# Reading a minibinder's interface with an Ap4A hydrolase

The target is a diadenosine tetraphosphate (Ap4A) hydrolase of the HIT family, from Micromonosporaceae. Its binding site combines strands, loops and helices, and the binder is a 66-residue miniprotein.

Target sequence: MLAKMRSGYAVIGDTQFLPGYCVLLSDIDDAEHLSDLPLEERTQFLTDMALLGEAVFNACNGDDPHFRRINYEILGNTDHYLHAHVFPRYAWEPPEMRSGPVRRYTRDRWTHPEWQLCSDHDGLRKAITRELERLMAVAYALPTSTSALS

Starting binder: MSSADKFEVTIERDDDGRLVVRVTPIRPDATPRDLQRVIRSIYEAVGGTQNMDVILSGPLLSDYLN

In silico complex, binder last:
Amino acid sequence: MLAKMRSGYAVIGDTQFLPGYCVLLSDIDDAEHLSDLPLEERTQFLTDMALLGEAVFNACNGDDPHFRRINYEILGNTDHYLHAHVFPRYAWEPPEMRSGPVRRYTRDRWTHPEWQLCSDHDGLRKAITRELERLMAVAYALPTSTSALS
Amino acid sequence: MSSADKFEVTIERDDDGRLVVRVTPIRPDATPRDLQRVIRSIYEAVGGTQNMDVILSGPLLSDYLN
């Protein structure tokens, strides 16, 4: 877990063939479709997904000059539970993959030990965590007043 | 049948006193929902602290099709 957010848990992905891959797991037991949630709850989930994506963006952009962009996916085709994928994308990806969705990558990228999360990813994981904590503090802070600080 | 039965969980402390929770899928049908339930359970058991790292130590095979 990178952080407990207002709408769920931000976690680093179990595979890192795209380093910095993260997931936002909704903390709503029965959530399947984003549209099933009351507007306030779905807005909170989308806000948390965006904050996680910004944390990943800032950490990856500072880590790799080949970093390009973030892809966001809310799918639910196999596990209908509401969760969001946050994928960093890189210029060093194979040419046939760079312009397509992440799902074009084959199963071995999710299953082969070569790309599994390991201690080599700790630096990036910690950088994402620090940035996400900073962004949440700014986004969810109480009004900054002299009495609140004393 | 519970989500907890789909994972092995180990809990250690690092040098800074943070909890390091390793969660390893032990069933091929472990899902993101199952992971969320396990993380919630651990988070509540430790009193709702952010001073905890949860590390997934293996693939969620059901998720790569999602």
């Amino acid at each position: 877990m990178l952080a407990k957010m207002r709408s769920g848990y931000a976690v680093i992905g179990d595979t890192q063939f795209l380093p910095g891959y993260c997931v936002l797991l909704s903390d709503i037991d029965d959530a399947e479709h984003l549209s099933d949630l009351p507007l306030e709850e779905r807005t909170q989930f989308l806000t948390d997904m965006a904050l996680l994506g910004e944390a990943v963006f800032n950490a990856c952009n500072g880590d790799d000059p080949h970093f390009r962009r973030i892809n966001y996916e809310i799918l639910g085709n196999t596990d209908h539970y509401l969760h969001a994928h946050v994928f960093p994308r890189y210029a060093w990806e194979p040419p046939e993959m760079r312009s397509g969705p992440v799902r074009r990558y084959t199963r071995d990228r999710w299953t082969h030990p070569e790309w599994q999360l390991c201690s080599d990813h700790d630096g990036l994981r910690k950088a994402i965590t620090r940035e996400l904590e900073r962004l949440m503090a700014v986004a969810y802070a109480l009004p900054t007043s002299t009495s609140a600080l004393s | 049948m519970s989500s907890a039965d789909k994972f092995e969980v180990t809990i250690e402390r690092d040098d800074d006193g943070r909890l390091v929770v390793r969660v390893t899928p032990i069933r091929p049908d472990a899902t993101p929902r199952d992971l969320q339930r396990v993380i919630r359970s651990i988070y509540e058991a430790v009193g709702g602290t952010q001073n905890m790292d949860v590390i997934l130590s293996g693939p969620l095979l059901s998720d790569y099709l999602n």

All structures and outcomes here are computed, not measured, and real binding may differ. Each mutant is built from and compared with the incumbent, the best design so far. Substitutions always refer to the binder.

## Mutant 1

What would you expect if L35M, R40V and N66F were applied?

Result: Expect weaker binding, with no reliable pose. In the incumbent, L35 rests against target L25, while R40 forms salt bridges with target D27 and D29. N66 is peripheral. Valine cannot pair with those acids, a plausible cause, though no substitution is isolated.

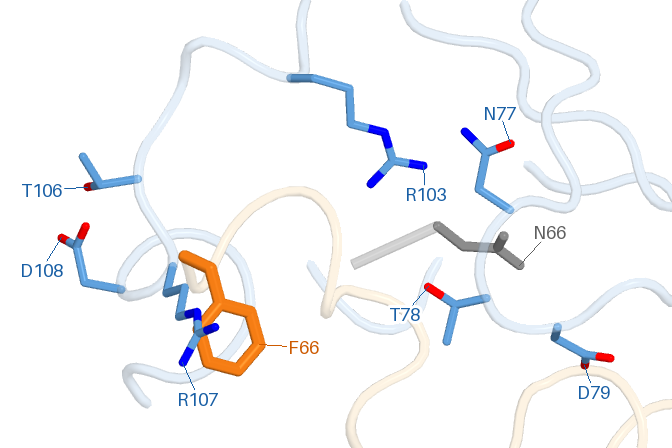
N66F, overlaid on the earlier design's pose near target N77, T78 and R107, with the old side chain gray, the new one orange and target residues blue. These views use one predicted model apiece and draw its polar contacts as dashes; only those that persist from model to model count as bonds in the text.

## Mutant 2

Briefly: Q36L with R40Y, and binding?

Result: Predicted to impair it, again without a trustworthy pose. Both sit in the binder's first helix, where Q36 hydrogen-bonds to target D27 and R40 supplies positive charge. The replacements offer neither, which may leave the target's acidic loop without a partner.

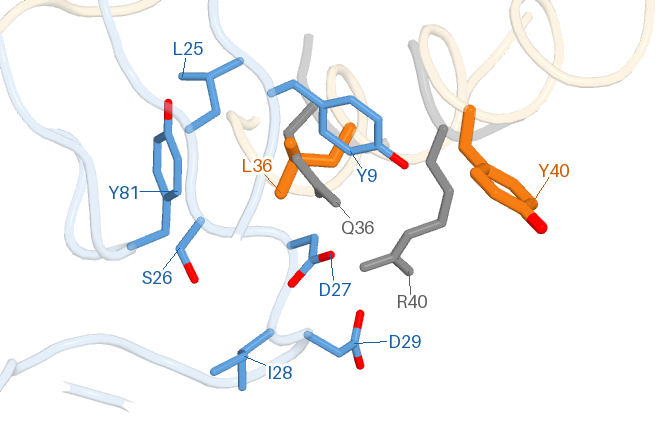
Q36L and R40Y beside target Y9, L25, D27, D29 and Y81.

## Mutant 3

If we swap in L56F and N66D, does the binder hold on any differently?

Result: Not really; predicted binding is about the same, and the incumbent stays. Position 56, in the binder's third strand, trades target D14 for V11. Terminal D66 only grazes target R103 and R107, apparently gaining little from its charge.

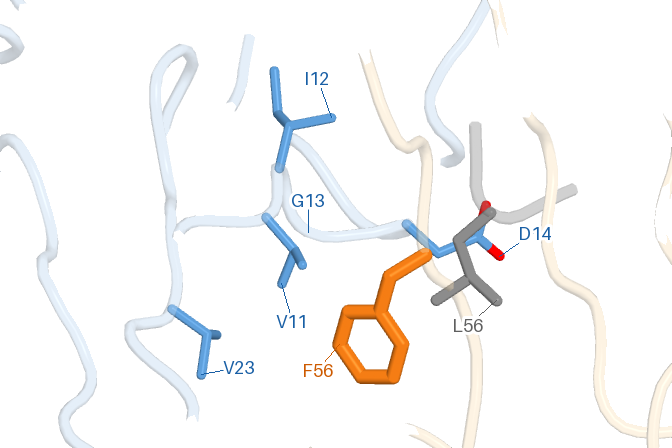
L56F near target V11, G13 and D14.

## Mutant 4

Evaluate the effect of P32L and N66R on affinity.

Result: Predicted affinity increases, and this becomes the incumbent. In the first helix, L32 keeps proline's contacts with target D79 and H83 and also reaches L25, plausibly improving nonpolar packing. R66 makes a backbone hydrogen bond to target T78, despite approaching the like-charged R107. Either substitution could be responsible.

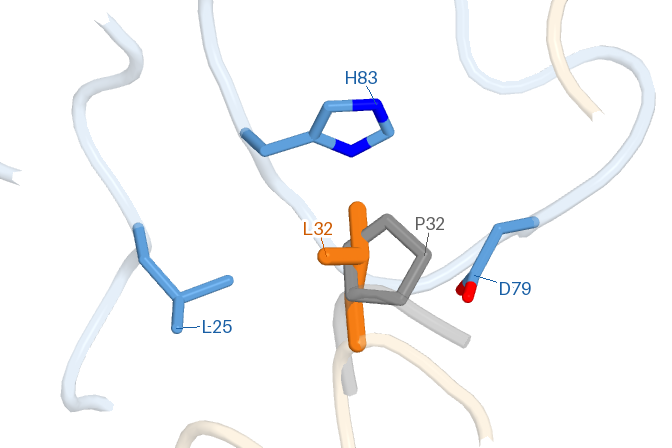
P32L with target L25, D79 and H83.

## Mutant 5

What would you expect from Q36A, Q50N and S62E?

Result: Expect stronger binding, probably; all three are carried forward. In the second helix, position 62 exchanges contact with target W110 for a salt bridge to R107 and packing against T111. Loop residue N50 hydrogen-bonds to the backbone of target K4, which Q50 had come to barely reach. A36 still touches target Y81 but gives up the bond to D27, so that bond appears dispensable.

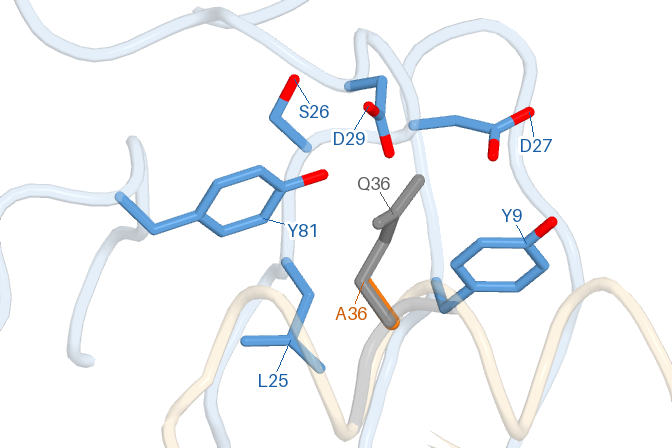
Q36A near target L25, D27 and Y81.

## Mutant 6

Briefly: R33W, P59L and Y64F, and binding?

Result: Predicted to impair it. The incumbent's Y64 nestles among target L75, H85, F87, V102 and W110, hydrogen-bonding to E73 and the R103 backbone. F64 retains only H85, suggesting that the hydroxyl helps seat the ring. However, W33 also loses a salt bridge to target E32. L59 picks up target T111.

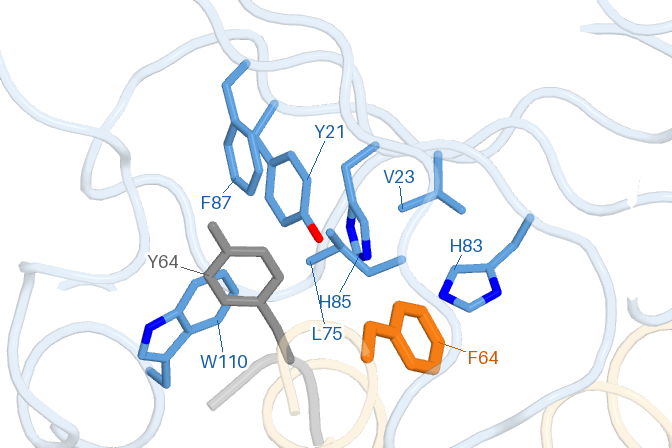
Y64F among target L75, H85, F87 and W110.

## Mutant 7

If we swap in R33T, V54N and P59H, does the hold change?

Result: Yes, the modelled hold is far weaker. T33 cannot pair with target E32. Strand residue V54 packs against target M1 and bonds to it backbone to backbone, whereas N54 meets target R125 and T129 instead. H59 gains hydrogen bonds to target D14, but these seemingly cannot offset the lost charge and strand pairing.

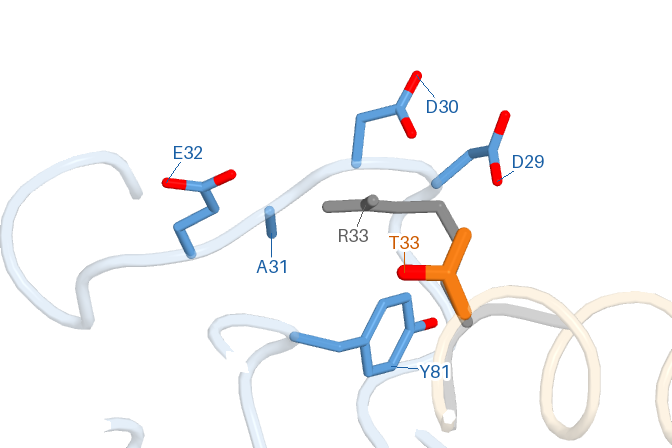
R33T near target D29, E32 and Y81.

## Mutant 8

Evaluate the effect of L56V and E62S on affinity.

Result: Predicted affinity decreases. Restoring serine at 62 returns it to target W110 and removes the R107 salt bridge, which supports a role for glutamate here. The shorter V56 also nearly loses target D14, so the cost may be shared.

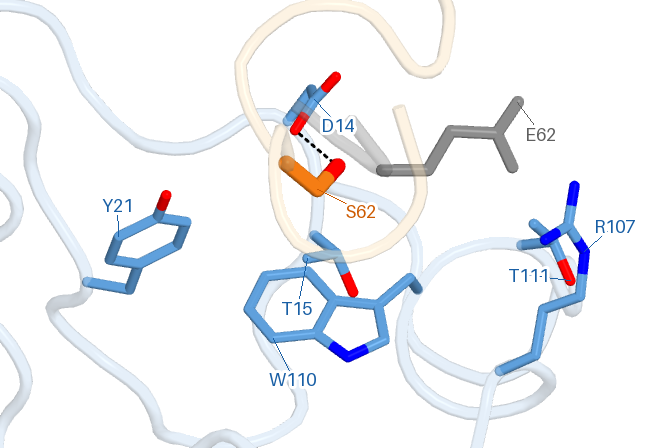
E62S beside target R107, W110 and T111.

## Mutant 9

What would you expect from L32K and L61Y?

Result: Expect much weaker binding. L61, in the second helix, fits against target G13, D14, Y21, V23 and W110. Y61 makes no lasting contact, perhaps because its ring is too large for that space. K32 keeps leucine's contacts, although placing a charge beside target L25 could also cost something.

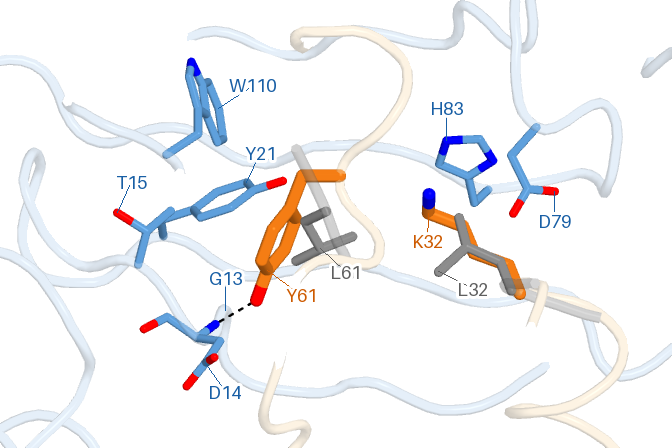
L32K and L61Y with target G13, D14, Y21, D79, H83 and W110.

## Mutant 10

Briefly: L32I with Y64R, and binding?

Result: Predicted to impair it. R64 has no stable contact with tyrosine's pocket, and nearby binder L61 loses target D14 and V23. A flexible cation probably suits this largely nonpolar pocket poorly, especially near target R103. I32 also lets go of target L25 and H83.

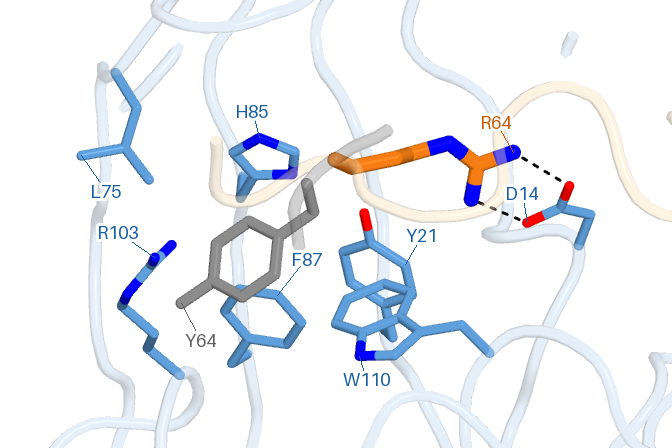
Y64R near target L75, H85, F87, R103 and W110.

## Mutant 11

If we swap in L32I and L61H, does the hold change?

Result: Yes, the binder is predicted to hold less well. I32 again misses target L25, perhaps because it branches closer to the backbone. H61 keeps only target W110, and binder E62 loses its salt bridge. Like tyrosine, this polar ring seems a poor stand-in for leucine at 61.

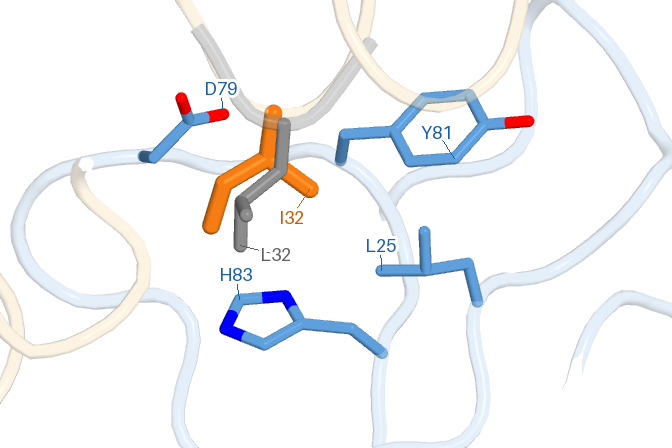
L32I with target L25, D79, Y81 and H83.

## Mutant 12

Evaluate the effect of V23L, R27H and I55L on affinity.

Result: Predicted affinity increases, giving a new incumbent. Binder positions 23 and 27 have no persistent target contact before or after, and L55 lies against target R125 as isoleucine did. These contacts do not explain the gain. Elsewhere, binder P59 meets target T111 and binder D63 bonds to the target D79 backbone, hinting at a small repositioning.

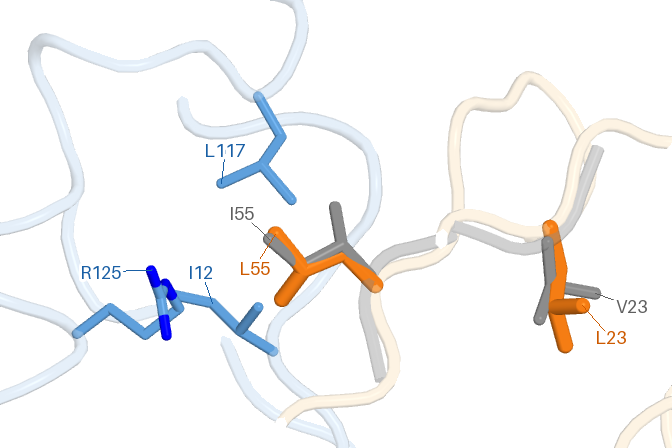
I55L and V23L, shown with target I12, L117 and R125.

## Mutant 13

What would you expect from L32F, R40Y and P59S?

Result: Expect much weaker binding. F32 preserves leucine's contacts, but Y40 keeps only target Y9, abandoning D27 and D29. S59 leaves target T111, and binder I39 and Y43 lose target M1. Removing R40's charge is the likeliest cause, consistent with mutants 1 and 2, though it is never tested alone.

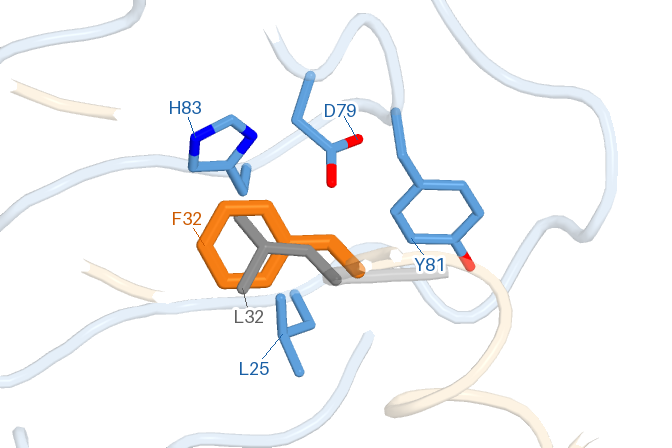
L32F with target L25, D79, Y81 and H83.

## Mutant 14

Briefly: L55F, G58F and R66K, and binding?

Result: Predicted to impair it greatly. F55 adds target L117, F58 merely brushes target D14, and K66 moves from target T78 to W110. Binder P59 and L61 lose target T111 and G13, respectively. The contacts single out no cause, but replacing a flexible loop glycine may strain the approach to the second helix.

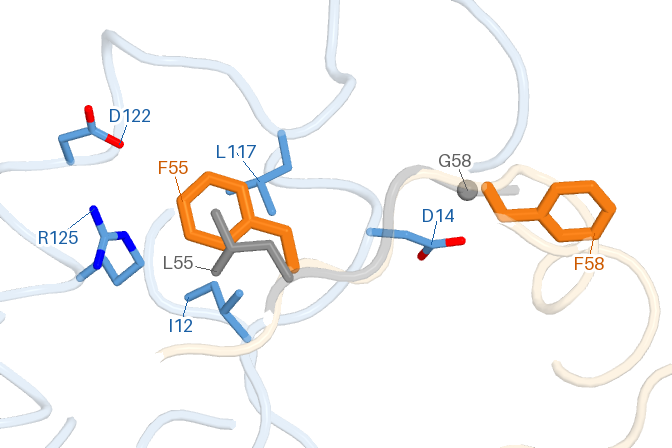
L55F and G58F near target D14, L117 and R125.

## Mutant 15

If we swap in L60R and L65E, does the hold change?

Result: Yes, the modelled hold weakens. Loop residue R60 replaces a backbone bond to target D14 with a salt bridge and reaches target Y21 and W110. However, L65 lay against target R103, R107 and W110, and E65 hardly engages the target. Despite their charges, those arginines seem to offer position 65 mainly a packing surface.

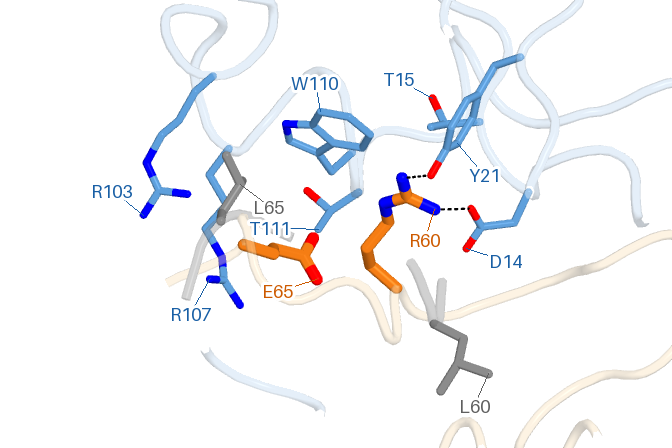
L65E and L60R with target D14, Y21, R103, R107 and W110.

## Mutant 16

Evaluate the effect of D16E, R37N and L65S on affinity.

Result: Predicted affinity decreases. E16 preserves the salt bridge to target K126, but N37 forfeits arginine's bridge to target D29, and binder R40 loses that partner too. S65 retains only target W110. Both reduced charge pairing and reduced packing probably contribute.

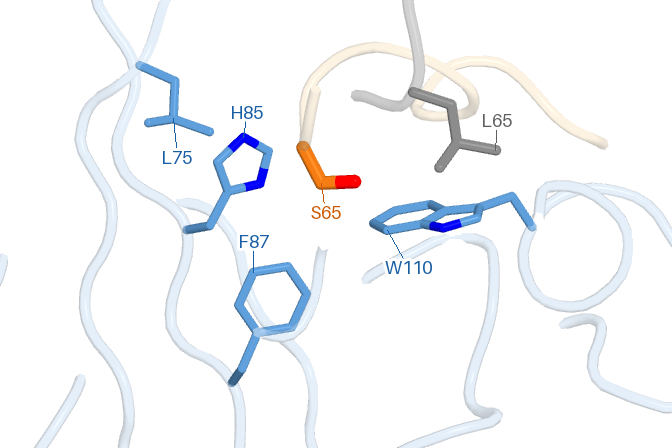
L65S near target L75, H85, F87 and W110, with the old binder overlaid on the new pose.

## What this target wants

The best design is mutant 12, carrying V23L, R27H, P32L, Q36A, Q50N, I55L, S62E and N66R. It has a confidently modelled interface and is predicted to bind far better than the starting binder.

Final binder: MSSADKFEVTIERDDDGRLVVRLTPIHPDATLRDLARVIRSIYEAVGGTNNMDVLLSGPLLEDYLR

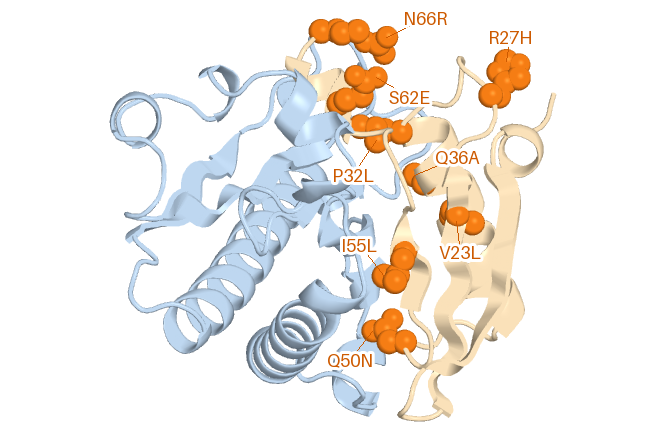
The whole final complex, with the target pale blue, the binder pale orange and side chains that differ from the start as orange spheres.

Because substitutions came in groups, individual preferences remain inferences. On the binder's first helix, the predictions favor arginines at 33, 37 and 40, facing target D27, D29 and E32. They also favor leucine at 32 against target L25 and H83, with alanine sufficient at 36. In the third strand, V54 supplies packing and backbone pairing with target M1.

On the second helix, the predictions favor leucine at 61 against target Y21 and V23, glutamate at 62 opposite target R107, tyrosine at 64 reaching target E73, and leucine at 65 against target R103 and W110.

They disfavor neutralizing the first helix's arginines, putting polar rings at 61, replacing Y64 with phenylalanine or arginine, and making 54 or 65 polar. New contacts elsewhere generally do not make up for losing these anchors.